Engineer: The target is a beta/gamma crystallin "Greek key" domain-containing protein from a monotreme, possibly just one domain of it.

Target sequence: MGKITFYEDRAFRGRCHQRSSDHSNLQAYFSHCNSIRVESGSWMVYERPNYLGGQYYLRPGDYPDYQHWMGLSDAVRSCCLIPSSSTHRIRLYEREDQKGQMVELSDDCPSLYDCFQLSEIPSISVLEGCWILYEMANFWGRQFLLRPGQYGHFLDWGAAHARAGSLRRVLDLH

Starting minibinder, 70 residues: NNLSKKSRKMIKTIKKRAKKLIKQAKKAGDEVLAKQAEFLLEIVEGLKNDASVEVAFEDLEDYEEALRKQ

Computed backbone of the complex, before any changes:
């Protein structure tokens, strides 16, 4: 169980709504969200209902405006609590459907290009733990939650293209 | 590449509107939106299939809506 509080106004002001677990549609509780406080758990928040649209990874901490979670607007319509894991393993493949050469990681990578000379990742296997894939280096750009499983094409994780810049583990933070 | 005529036209549209969006986002002081729009402009020429072009166009529309809500 986690603890996340959505506030209508910036700087933790206005009406608020608290969640301890997943919710597929927050629309009934507020029309806009301009600040978030995460007290426990790691969360993914989504611009649209049913875990669709832009998605943003939030660790425990204070987010006094939507720019703090790298959001583009005050639209937050669904959320999920990301499972914790003590181990993390992910494989990045040269070609679609887990074909070709691969690299395996178990730690954060702030630049896939600097570490592995990779600018594109056509397919992914997540073996252990959850990961956040970012379009740009240094954890910038659109974000994609990767759960354990097979992603044979970049459309399978919701991206428009195979470009990828950085990757971080979802860690159990106290 | 295997892009349809519609998708090739959409790429041209995305480029034109992304350039405008970048200027507007910078004028508004929205660095996150500006950086997202700049990245979209950077990648759009390299898109290889119609589905990717459709998603990119949806992203552009989302970015434009985000600016209008400001």

Where is the site?

Analyst: Mostly on target loops, which present hydrophobic Met70, Leu72, Met136 and Trp140 along with charged Arg142 and Arg163. The binder faces them with helices 2 and 3. All structures and effects on binding here come from computational prediction, not measurement. Each step makes one substitution in the template, the best binder so far.

Engineer: Binder Lys35, on helix 2, rests against target Met136 and Trp140. What does K35E do?

Analyst: Predicted binding is far weaker. No reliable pose emerges, so a poor tolerance for negative charge here is only an inference.

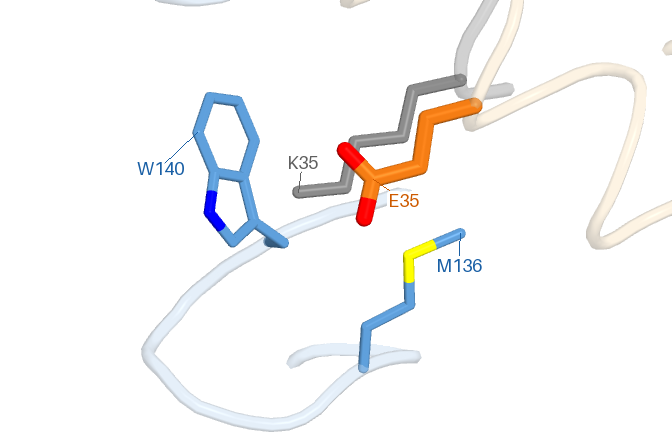
K35E near target Met136 and Trp140, with the old side chain gray, the new one orange and target residues blue. Only one of the repeated predictions is pictured each time, with dashes for its possible hydrogen bonds; the discussion ignores those that don't recur across predictions.

Engineer: And K35M, against the same pair?

Analyst: It is inferior by the score, and its placement is uncertain. Methionine keeps a long, flexible chain, which suggests that lysine's charge contributes.

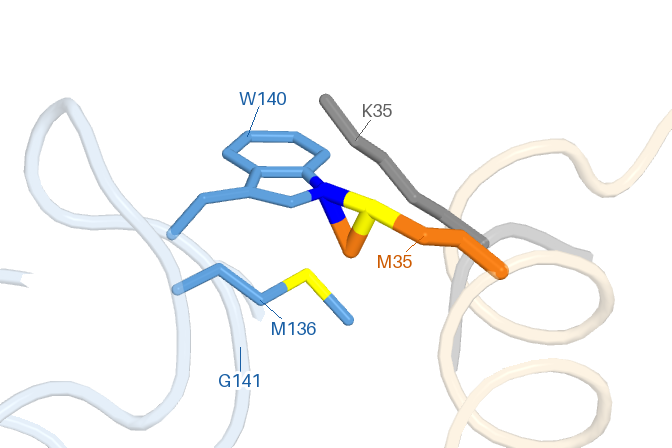
K35M with target Met136, Trp140 and Gly141.

Engineer: Next along the helix, Gln36 lies against target Gly141. What about Q36E?

Analyst: Predicted affinity is much lower, with no dependable bound structure. The shape hardly changes, so the cost may come from partly burying a charge.

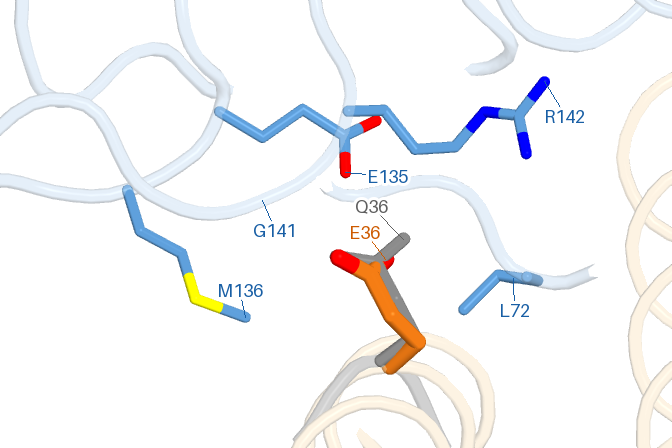
Q36E amid target Leu72, Glu135, Met136, Gly141 and Arg142.

Engineer: On binder helix 3, Asp59 touches target Arg142 and forms a salt bridge with it. How does D59W fare?

Analyst: The modelled interaction gets far weaker. The pose is unresolved, but tryptophan cannot make that salt bridge and may be too bulky.

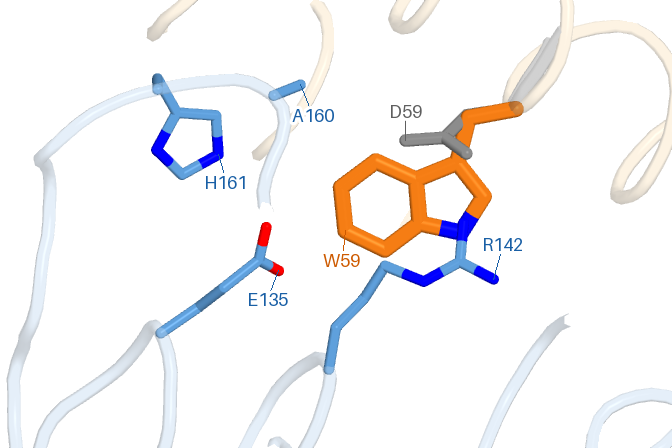
D59W laid onto the template's pose, with target Glu135, Arg142, Ala160 and His161.

Engineer: Asp30, in a binder loop, has no steady target contact. What happens with D30N?

Analyst: Predicted binding is far stronger, and this becomes the template. Asn30 only grazes target Leu72, too little to explain the gain. Removing a charge beside a hydrophobic patch may help.

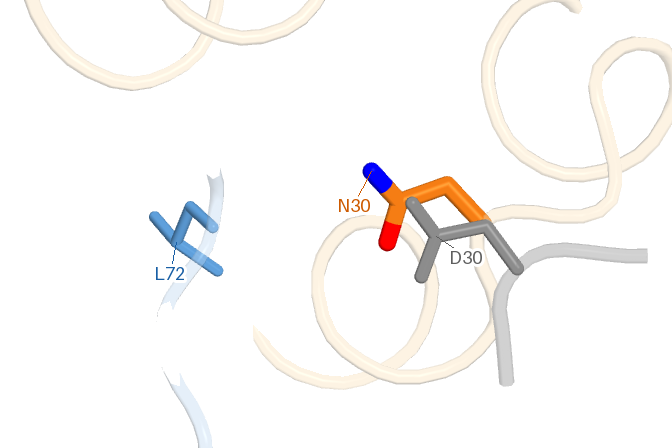
D30N beside target Leu72.

Engineer: Binder Tyr63, on helix 3, sits against target Leu72 and Arg142, hydrogen bonding to the arginine. What of Y63L?

Analyst: Predicted affinity is lower. Leu63 just brushes Leu72 and loses Arg142. Binder Gln36 and Asp59 gain packing on those two respectively, while binder Val32 leaves target Met70. Leucine probably cannot span the gap as the ring does.

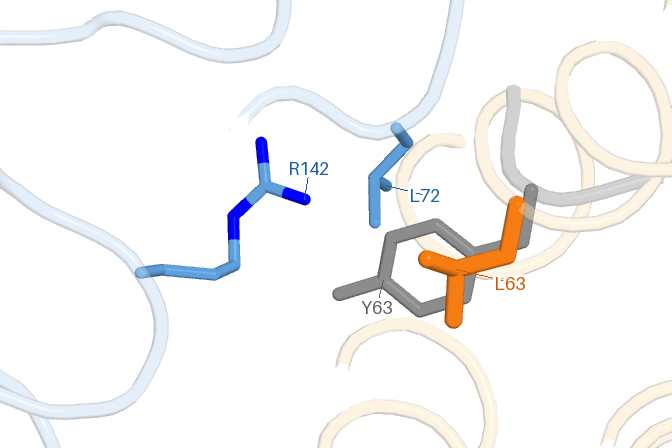
Y63L with target Leu72 and Arg142.

Engineer: Ile43, on binder helix 2, leans on target His161 and Arg163. What does I43R give?

Analyst: A design far inferior by the score, with no trustworthy pose. A longer, positive side chain would plausibly crowd this spot and repel Arg163.

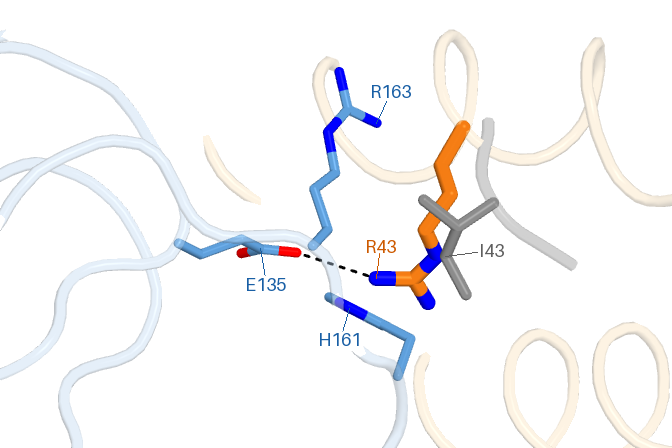
I43R near target Glu135, His161 and Arg163.

Engineer: Binder Asp59 still pairs with target Arg142. How about D59P?

Analyst: Predicted binding is much weaker, and the binder has no clear placement. Proline removes the charge and probably distorts helix 3. With tryptophan also unfavorable, the salt bridge looks important.

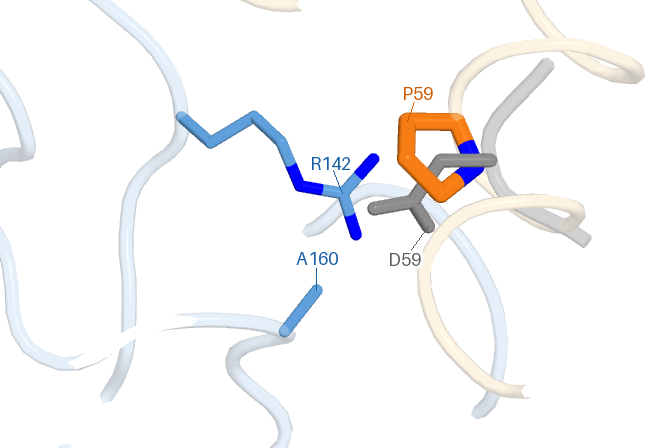
D59P with target Arg142 and Ala160.

Engineer: In this template, which carries Asn30, Lys35 contacts target Trp140. What does K35E do here?

Analyst: The modelled interaction again gets far weaker. Glu35 touches Trp140 and hydrogen bonds to it, and binder Asp62 gains a salt bridge to target Arg48, but binder Val32 loses target Met70. New polar contacts apparently cannot offset the charge reversal.

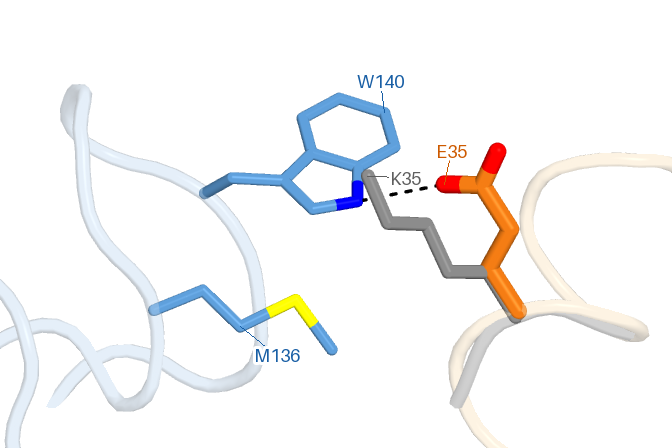
K35E beside target Met136 and Trp140.

Engineer: And K35I, replacing that same lysine on Trp140?

Analyst: Predicted affinity is lower. Ile35 meets both Met136 and Trp140 on the target, while binder Tyr63 loses its hydrogen bond to target Arg142. The pattern suggests that position 35 prefers positive to neutral, and neutral to negative.

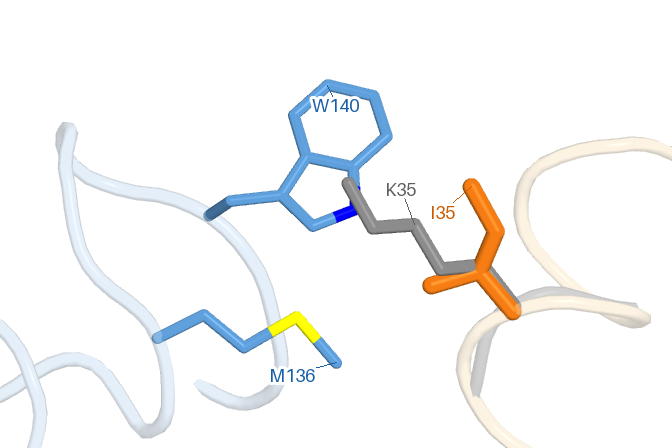
K35I beside target Met136 and Trp140.

Engineer: Ala66, on binder helix 3, nestles against target Leu72. What follows from A66E?

Analyst: Much weaker predicted binding, with no settled pose. Glutamate likely brings too much size and charge to a close hydrophobic contact.

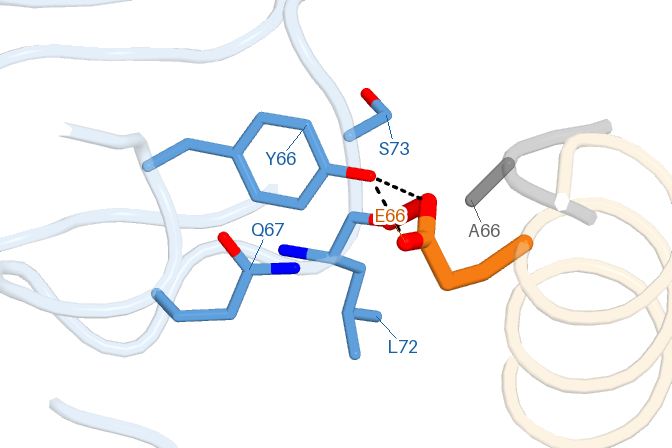
A66E with target Tyr66, Gln67, Leu72 and Ser73.

Engineer: What about A66L at that Leu72 contact?

Analyst: It too is far inferior by the score and cannot be placed reliably. Since a hydrophobic replacement also suffers, limited room is the likelier shared cause.

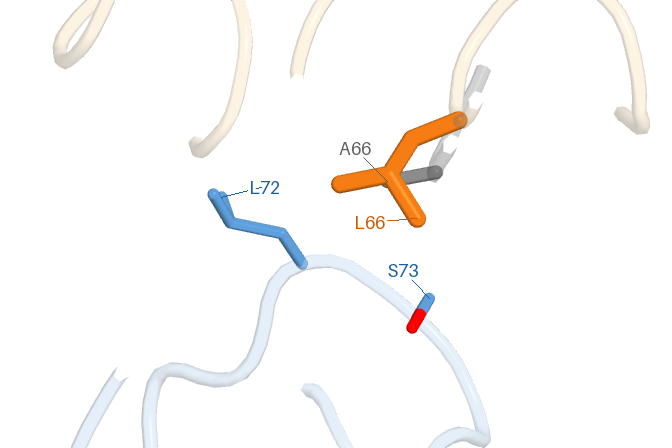
A66L with target Leu72 and Ser73.

Engineer: Binder Asp62, on helix 3, lies near target Glu47, a like charge. How does D62T do?

Analyst: Predicted affinity is far lower. Thr62 scarcely reaches Glu47. Binder Gln36 gains contact with target Arg142, but binder Tyr63 loses its hydrogen bond there. Binder Val32 also leaves target Leu72, and binder Lys69 parts from target Arg77. Aspartate may help position the helix, perhaps through attraction to target Arg48.

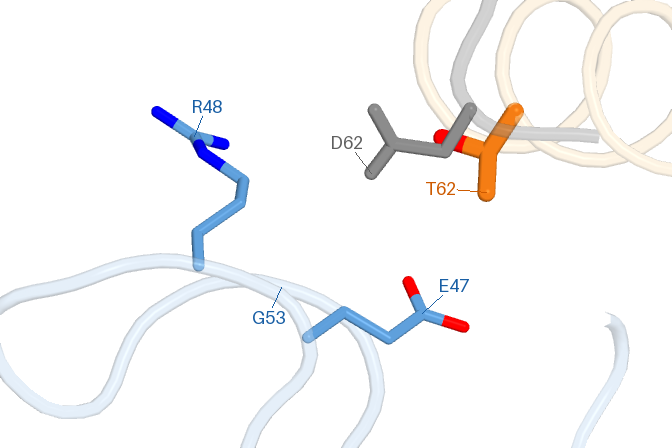
D62T near target Glu47, Arg48 and Gly53.

Engineer: Asn49, in a binder loop, lightly touches target His153 and Leu155. What about N49K?

Analyst: The modelled interaction gets stronger, so N49K joins D30N in the template. Lys49 forms a salt bridge with target Glu96 and lies against His153, hydrogen bonding to it. Elsewhere, binder Asp62 pairs with target Arg48, and binder Tyr63 loses its hydrogen bond to target Arg142. Lysine's longer reach may be what helps.

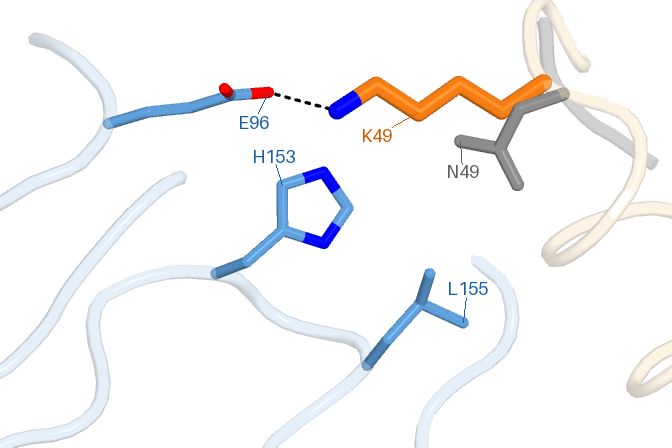
N49K with target Glu96, His153 and Leu155.

Engineer: Lys69, at the end of binder helix 3, is close to the similarly charged target Arg77. What does K69R change?

Analyst: It is superior by the score and is carried forward. Arg69 remains near Arg77, but forms a salt bridge with target Asp74, hydrogen bonds to the backbone of target Ser31 and rests on target Ser73 and Ala75. Its broad guanidinium group probably engages partners that lysine misses.

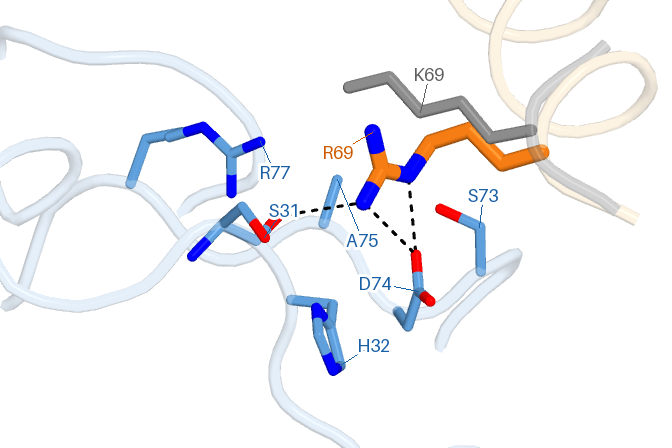
K69R among target Ser31, His32, Ser73, Asp74, Ala75 and Arg77.

Engineer: Binder Tyr63 now contacts target Leu72 and Arg142 without the hydrogen bond. How does Y63I compare?

Analyst: Predicted binding is far weaker. Ile63 only skims both. Binder Gln36 shifts from target Gly141 to Leu72, binder Val32 loses Leu72, and binder Asp59 gains packing on Arg142. As with leucine, an aliphatic chain seems unable to replace the ring.

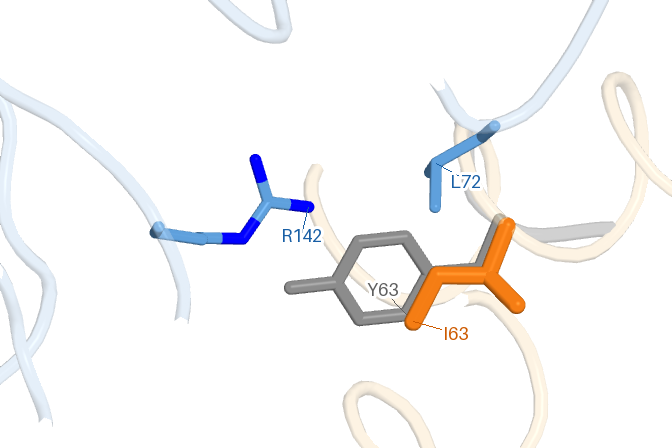
Y63I with target Leu72 and Arg142.

Engineer: Binder Lys49 engages target Glu96 and His153. What happens with K49E?

Analyst: Predicted affinity is about the same, and the template keeps lysine. Glu49 still hydrogen bonds to His153, despite sitting near the negative Glu96. That bond may therefore matter more than the salt bridge.

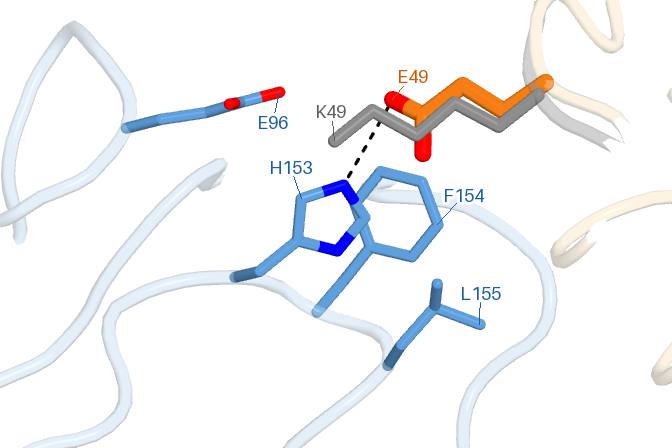
K49E near target Glu96, His153, Phe154 and Leu155.

Engineer: Val55, on binder helix 3, touches target Ala160. And V55A?

Analyst: The modelled interaction is essentially unchanged, so valine stays. Ala55 still reaches Ala160, suggesting that the extra methyl groups add little.

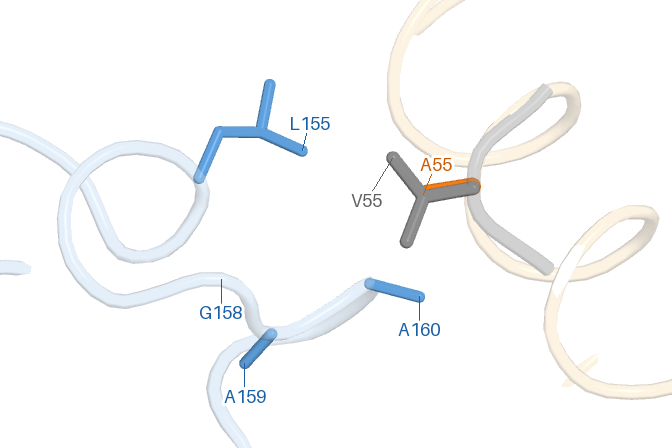
V55A with target Leu155, Gly158, Ala159 and Ala160.

Engineer: Which design ranks highest overall?

Analyst: D30N/N49K/K69R, with far stronger predicted binding than the start and a confidently modelled interface.

Its sequence: NNLSKKSRKMIKTIKKRAKKLIKQAKKAGNEVLAKQAEFLLEIVEGLKKDASVEVAFEDLEDYEEALRRQ

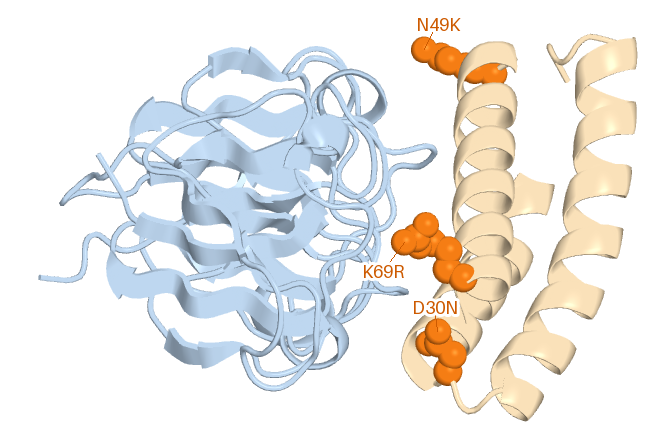
The whole complex, with the target pale blue, the binder pale orange and the D30N/N49K/K69R side chains as orange spheres.

Engineer: So what does this target want from a binder?

Analyst: Around target Leu72, the predictions favor an aromatic ring at binder position 63, a small side chain at 66, and neutral asparagine at 30, which hydrogen bonds to the Leu72 backbone in the final model. They also favor binder Lys35 against target Met136 and Trp140, neutral Gln36 against target Gly141, and aspartates at 59 and 62 facing target Arg142 and Arg48.

At the edges, they favor arginine at 69 to reach target Asp74, and a long polar residue of either charge at 49 for target His153. Position 55 accepts valine or alanine. Binder Phe39, Glu42 and Ile43 gather around target Arg163, though the first two are not varied here.

The predictions argue against acids at 35 and 36, arginine at 43, bulk at 66, aliphatic replacements at 63, and giving up the aspartate at 59 or 62.